The starting design is a 78-residue helical minibinder that rests its first and third helices against the target, an RCK N-terminal domain-containing protein from an Actinomycetes bacterium.

Target sequence: MSVLLVRPSKQIGSAVIGLLTSQGDTVRVIDADASLAARWKELGAYVAVGSEADADLVERAAQDVRTIVLFEDAQTSIGAVLEGAEMAGVERLVVCAPKPADHVLTRMRASQMDHVVLKVGSGLWGRARRVSGTAAAIDAADDLGGHPRLELDLEDATDRRSLGLQR

Starting design: DEADRRFQEQIFEVIRLLRAWVKGGDEEARREFLEQIREARRDPRRREANLRVIRSYTERRSNEPAREARELAEELLR

Predicted starting complex, target first:
């Protein structure tokens, strides 16, 4: 089983790929930017170069995927991502963004898809700790048992603890 | 409510320990997990919730620590 990243940001995407591959997970990526696609391949991910607005591409990339992680730049494509995810039988959607869009939250609440929305903080942490902490939160959201339907703020200690993270 | 806060804290601790042991291979977390389960079995609310959380977590994994965690929960909390 694998994890699909949709439009990962440069720093957080690199940290997530590194963390997941070091744990023996297969990581797939959808990214339309060819230079970022080359970076993801170099880090050990399998990359579909193309647009996440194409639900058929999402479905193909999501074969044997347990979790899709949707990053900020892909939020406008939530409809196509959900459609492709449902067709492929994906269990869970993780949304990772500094400011989760209202239309994404509305769509997630209406969907039957299990989900975890992670609001990325910029508060008290330095950049490196924010990047590693966000990667750890994505990993924890993928690892959660049950059928989550959560909207979490990574600057909130209780929310981090609900993921099984340290304070 | 203090009782509800302690209940939530215990559930969070079990989730953390499962991640550390089952995913991370931390053998000390295994010992702490057992301590949590033994204490939780004394309280019907905690017993039910811990069993549910452990069952849910282990459904997504087939490695040996996941099987062991599931078996321990079924034996001690059921």
């Amino acid at each position: 089983m694998s994890v699909l990243l949709v439009r990962p940001s440069k720093q957080i995407g690199s940290a997530v790929i590194g963390l997941l591959t070091s744990q023996g997970d297969t990581v797939r990526v959808i990214d339309a930017d060819a230079s970022l696609a080359a970076r993801w391949k170099e880090l050990g991910a399998y990359v579909a170069v193309g647009s996440e607005a194409d639900a058929d591409l999402v479905e193909r990339a999501a074969q044997d995927v347990r979790t899709i992680v949707l990053f900020e730049d892909a939020q406008t494509s939530i409809g196509a991502v959900l459609e492709g995810a449902e067709m492929a039988g994906v269990e869970r959607l993780v949304v990772c963004a500094p400011k989760p869009a209202d239309h994404v939250l509305t769509r997630m609440r209406a969907s039957q898809m299990d989900h975890v929305v992670l609001k990325v903080g910029s508060g008290l942490w330095g950049r490196a700790r924010r990047v590693s902490g966000t990667a750890a939160a994505i990993d924890a959201a993928d690892d959660l048992g049950g059928h989550p339907r959560l909207e979490l703020d990574l600057e909130d200690a209780t929310d981090r603890r609900s993921l099984g993270l340290q304070r | 409510d203090e009782a509800d806060r302690r209940f939530q804290e215990q559930i969070f601790e079990v989730i953390r320990l499962l991640r550390a042991w089952v995913k991370g291979g931390d053998e000390e977390a295994r010992r702490e997990f057992l301590e949590q389960i033994r204490e939780a079995r004394r309280d019907p609310r905690r017993r039910e919730a811990n069993l549910r959380v452990i069952r849910s977590y282990t459904e997504r994994r087939s490695n040996e620590p996941a099987r062991e965690a599931r078996e321990l929960a079924e034996e001690l909390l059921r």

On binder helix 1, F12 lies against target T158, R161 and S162, while R19 and K23 reach toward the acidic target pair D139 and D143. Binder Y57 on helix 3 and R61 in the following loop also meet D143. All structures and changes in binding described here come from computation, and none has been checked by experiment. Each design is compared with the parent sequence, the best one up to that point.

Design 1 is E9I/K23D. Binder E9 grazes target R161, and K23 forms a salt bridge with D139 and touches D143. Predicted binding is greatly reduced, and the model finds no reliable placement. An aspartate at 23 would face like charges, a plausible cause, though the two replacements are not separated.

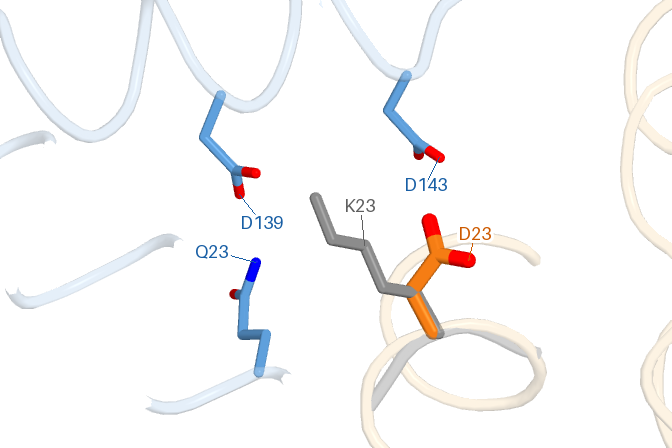
K23D overlaid on the parent pose near target Q23, D139 and D143, with the old side chain gray, the new one orange and target residues blue. Only one of the repeated predictions is pictured each time, with dashes for its possible hydrogen bonds; some don't hold up in repeat predictions, and the text doesn't count them.

Design 2, R19E, replaces the binder arginine that pairs with target D139 and D143 and lies against A140 and G164. It ranks far lower, with no dependable binding mode. Reversing the charge probably turns attraction to the aspartates into repulsion.

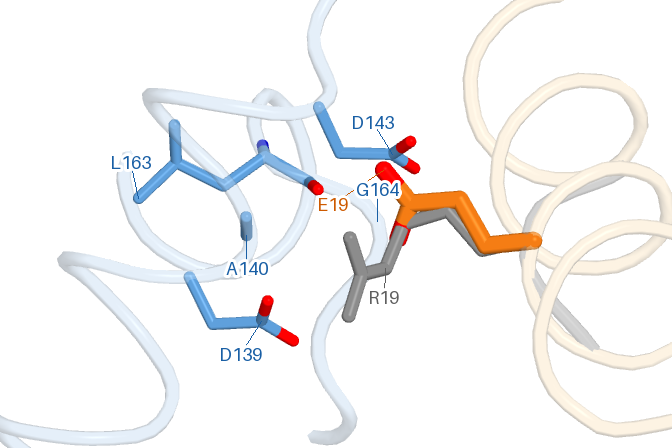
R19E overlaid on the parent pose, with target D139, A140 and D143.

Design 3 carries I15H, at a binder position that only brushes target S162, L163 and G164. Predicted binding falls sharply and the placement becomes uncertain. Such light contacts explain little, although a polar imidazole may be costly to bury here.

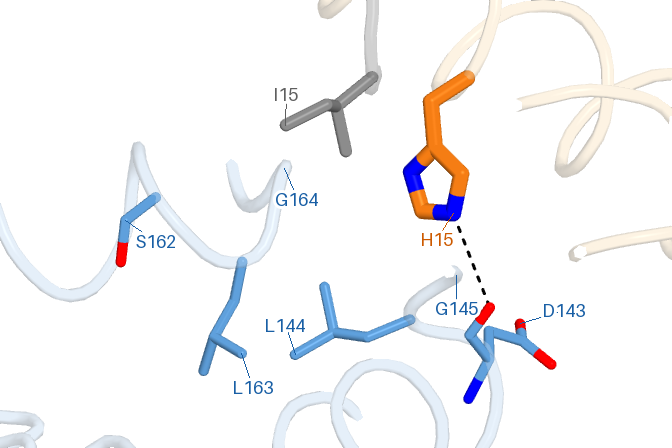
I15H with target D143, L144 and S162 through G164.

Design 4, K23W, puts an indole in place of the lysine paired with target D139. The design ranks far lower and does not dock convincingly. With no acid introduced this time, the loss suggests that the lysine's positive charge or slim, flexible shape matters in itself.

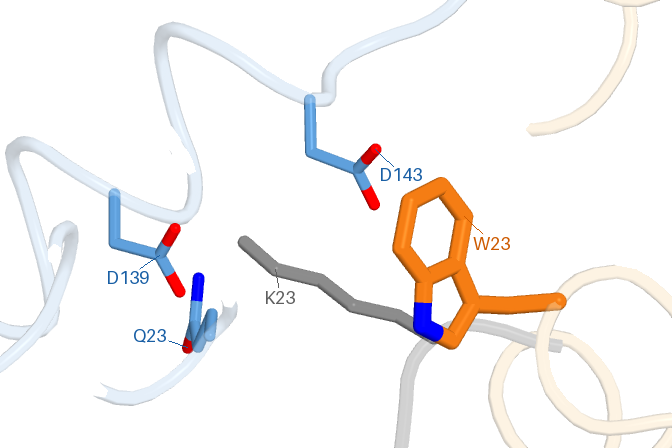
K23W with target Q23, D139 and D143.

In design 5, R19N swaps the arginine bridging target D139 and D143 for a short amide. Predicted binding is heavily reduced, leaving no trustworthy pose. Asparagine can donate hydrogen bonds, but it likely lacks both the reach and the charge for this site.

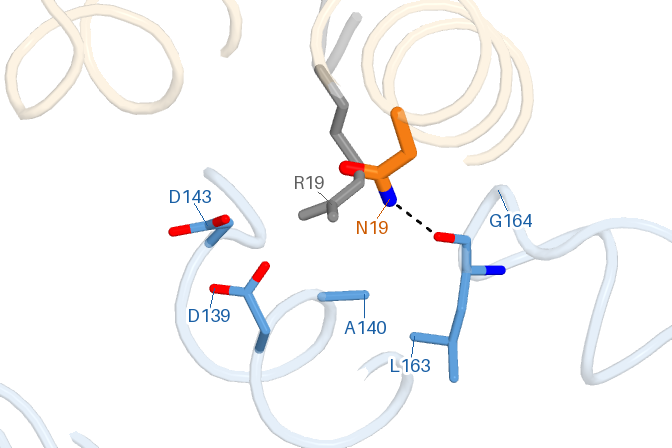
R19N with target D139, A140 and D143.

Design 6 combines F12Y/R16M/R19Q/R60M. Binder F12 contacts target T158, R161 and S162, R16 touches G164, R19 holds the aspartates, and R60 pairs with E91 while sitting near the like-charged R66 and R92. It ranks far below the parent sequence, without a settled pose. Losing R19 could be enough, but the other replacements may contribute.

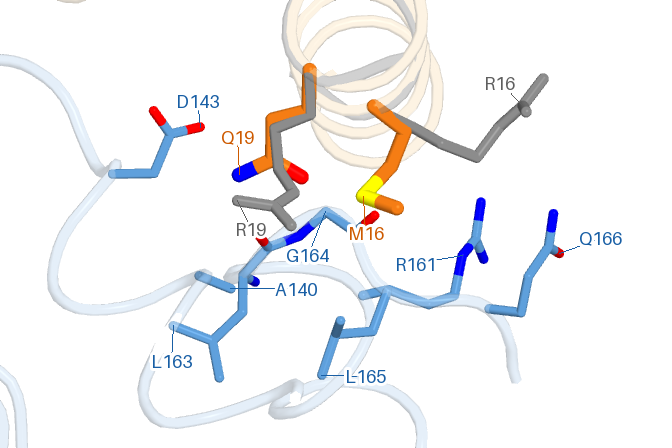
R19Q and R16M overlaid on the parent pose, with target A140, D143, R161 and G164.

Design 7, E9L/I15F, alters two binder residues at the fringe of the interface, one near target R161 and the other near S162 through G164. Predicted binding is reduced, and no clear placement emerges. The added nonpolar bulk may not fit this arrangement, though the contacts do not single out either replacement.

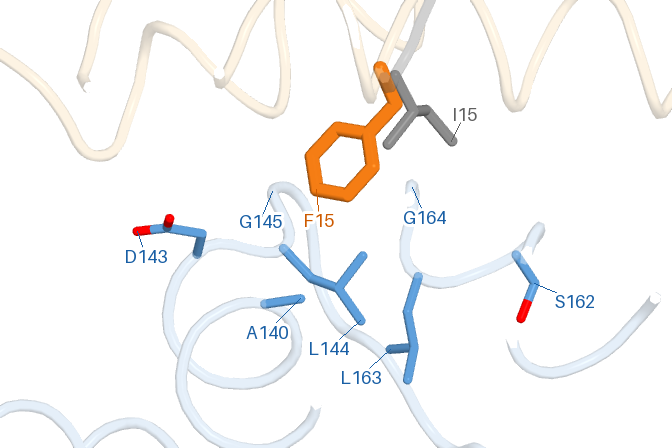
I15F with target D143, L144, S162 and L163.

Design 8 is E32Q/Q36A/R38E/S56A. The first three positions lie on binder helix 2 and make no lasting contact with the target, while S56 rests against G145. Predicted binding is improved, and this becomes the parent sequence. A56 lightly touches target G145 and G146, and binder R60 gains a hydrogen bond to the L144 backbone. A small methyl group may suit this glycine loop, but the gain cannot be assigned to one replacement.

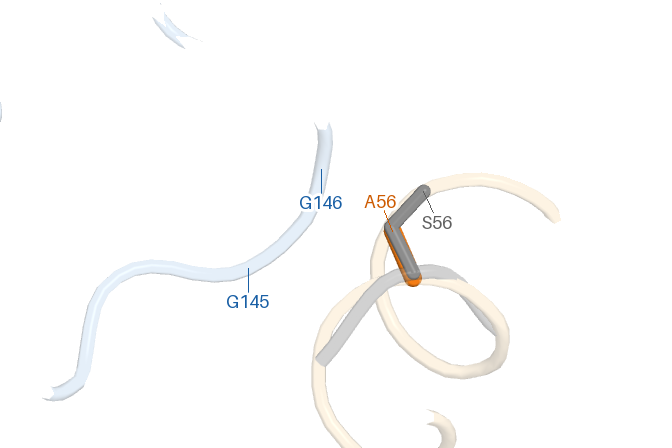
S56A beside target G145 and G146.

Design 9 makes E9L/F12L. In the current parent sequence, E9 forms a salt bridge with target R161, and F12 lies against T158, R161 and S162. The design ranks higher and is carried forward. The binder shifts, bringing L9 against target T158 and L12 against L144, L150 and S162. Binder I11 now reaches H147, I15 meets L144 and K23 adds a salt bridge to D143, while Y57 gives up its hydrogen bond to D143. Together the leucines seem to let helix 1 settle onto a nonpolar patch, outweighing the lost polar contacts.

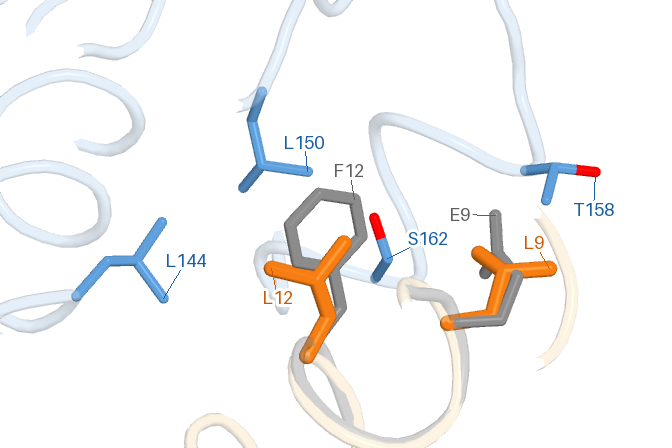
F12L and E9L with the old binder overlaid on the new pose, near target L144, L150, T158 and S162.

Design 10 is R19M, at the arginine that still pairs with target D139 and D143 and touches A140. Predicted binding drops steeply, with no reliable pose. Methionine keeps much of the length but none of the charge, suggesting that nonpolar contact cannot stand in for the salt bridges.

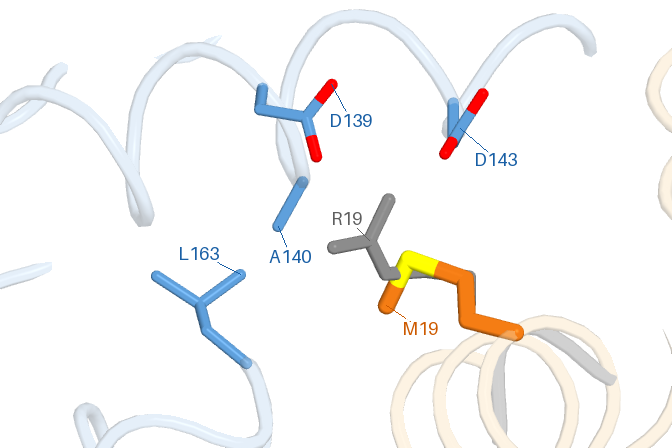
R19M overlaid on the parent pose, with target D139, A140 and D143.

Design 11 introduces L12R/A56R/Y57L/R61S. Binder L12 sits against target L144 and L150, A56 against G145 and Y57 against D143, which also pairs with R61. It ranks far lower and has no well-defined placement. A charge among the leucines, crowding at the glycine loop and weaker contact with D143 are all possible causes.

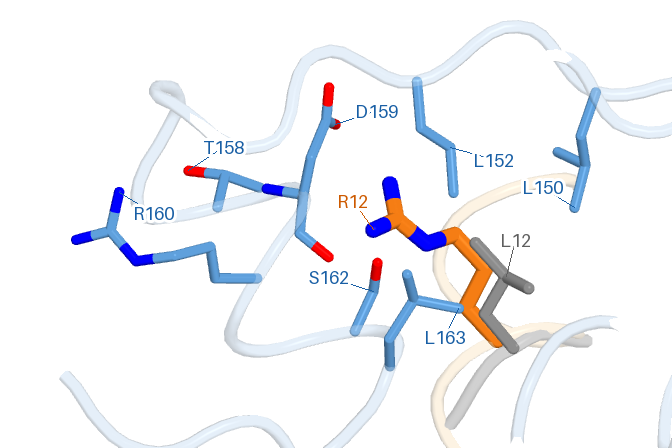
L12R overlaid on the parent pose, with target L150, L152, T158 and S162.

Design 12 is R5A/L12F/R19Y/R61V. The binder arginines form salt bridges, R5 with target D159, R19 with D139 and D143, and R61 with D143, while L12 occupies the leucine patch. Predicted binding is much reduced, and docking is uncertain. Stripping positive charge from an acidic surface is a likely reason, so this says little about phenylalanine at 12 alone.

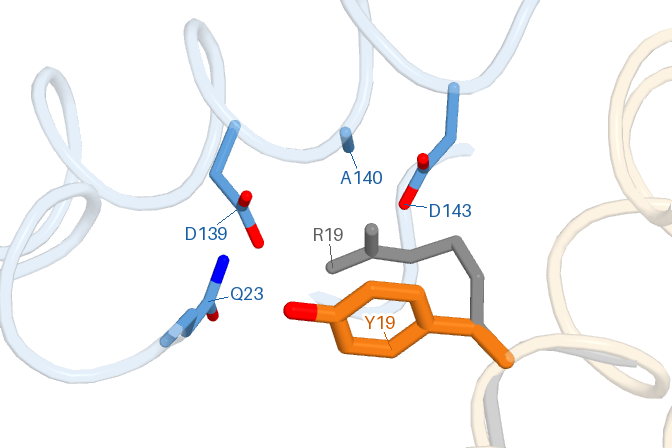
R19Y overlaid on the parent pose, with target Q23, D139, A140 and D143.

In design 13, Y57N replaces the binder ring that lies against target D143. The design falls far below the parent sequence, with no credible pose. Since the tyrosine's hydrogen bond to D143 is already gone, its value probably lies in bulk, either covering the target or bracing the binder's helices.

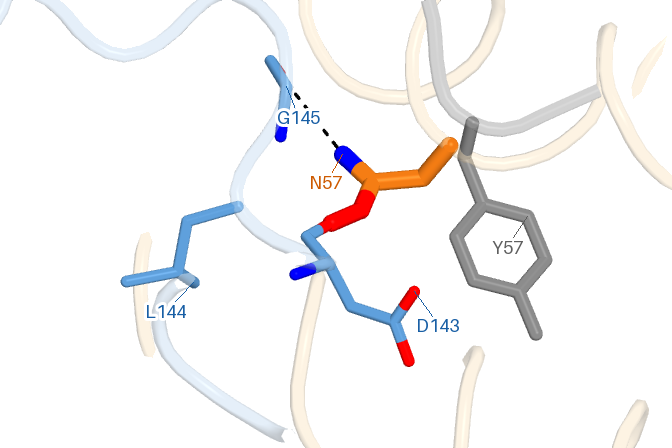
Y57N with target D143, L144 and G145.

Design 14, Q8N, shortens a binder side chain that hydrogen-bonds to the backbone of target R149 and touches L150. Predicted binding is improved, and the replacement is kept. N8 still touches L150 but now hydrogen-bonds to H147. Binder F7 also meets H147, and R19 gains a hydrogen bond to the D139 backbone. The shorter amide appears to let this end of helix 1 sit closer to the histidine's loop.

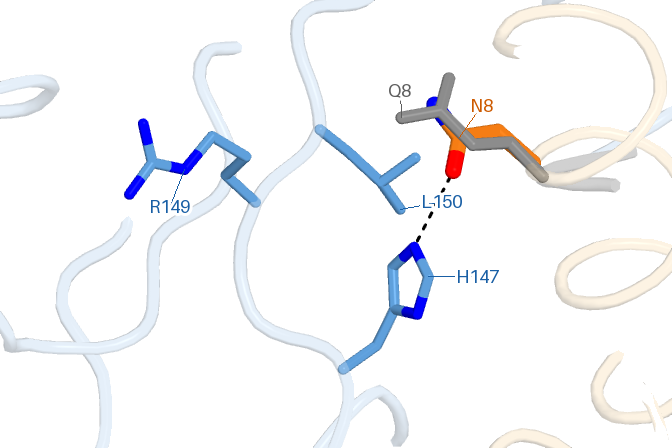
Q8N with target H147, R149 and L150.

Design 15 makes I15F alone, at a position that now lies against target D143 and L144. It ranks higher and becomes the parent sequence. F15 keeps the same partners, while binder V53 moves from G146 to L144, R16 touches R161 and R60 pairs with E91. R19 loses its backbone hydrogen bond but keeps its salt bridges. The ring probably covers L144 more fully. The same replacement was part of the lower-ranking design 7, so its effect seems to depend on the neighboring residues and the shifted pose.

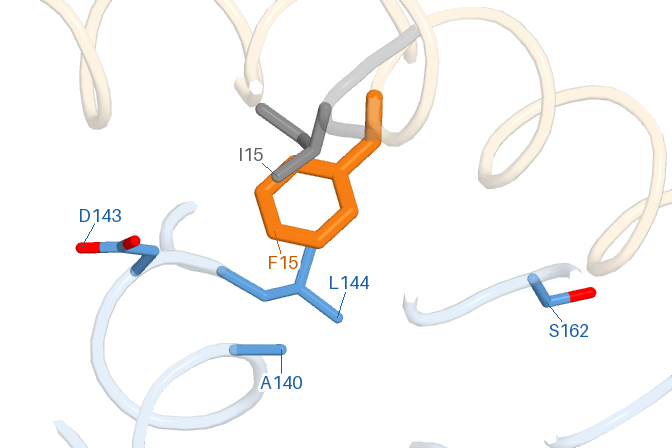
I15F with target A140, D143, L144 and S162.

Design 16, N8Q/L9E, restores two starting residues. Binder N8 is bonded to target H147 and touches L150, and L9 rests on T158. Predicted binding is greatly reduced, with no secure placement. Both contacts may help hold this end of helix 1, and their shares of the loss are unresolved.

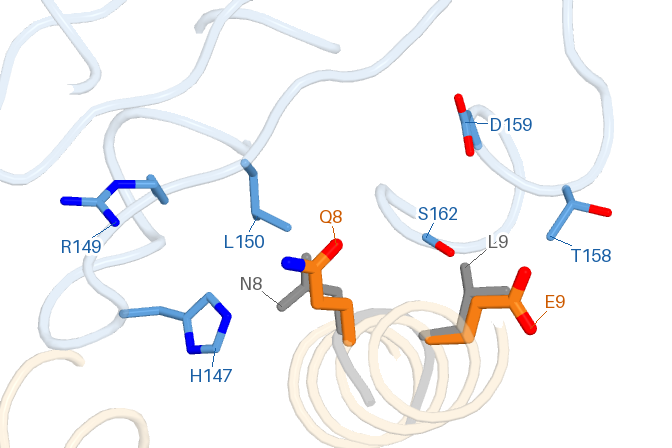
N8Q and L9E overlaid on the parent pose, with target H147, R149, L150 and T158.

The best overall is design 15, which carries Q8N/E9L/F12L/I15F/E32Q/Q36A/R38E/S56A. It ranks far above the starting design, and its interface is predicted with confidence.

Final design: DEADRRFNLQILEVFRLLRAWVKGGDEEARRQFLEAIEEARRDPRRREANLRVIRAYTERRSNEPAREARELAEELLR

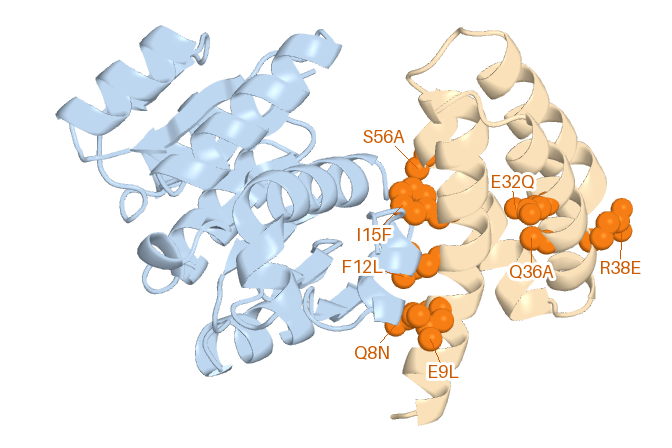
The whole final complex, with the target pale blue, the binder pale orange and side chains that differ from the start shown as orange spheres.

The predictions favor a binder that meets target D139 and D143 with long, positive side chains. The evidence is strongest for binder R19, where every replacement ranks far lower, and next for K23. Binder R61 adds to this cluster and R5 pairs with target D156 and D159, though neither is tested alone.

Beside the charges, the modelled interface favors nonpolar cover: binder L12 on target L144 and L150, F15 on D143 and L144, L9 on T158 and the large Y57 ring on D143. A short amide at binder position 8 suits target H147, flanked by F7 and I11, and a small residue at 56 appears to suit G145. The predictions argue against acidic or neutral residues at 19, giving up the lysine at 23, histidine at 15 and a small polar residue at 57. Phenylalanine at 15 is favored only in the shifted pose, with leucine at 12 beside it.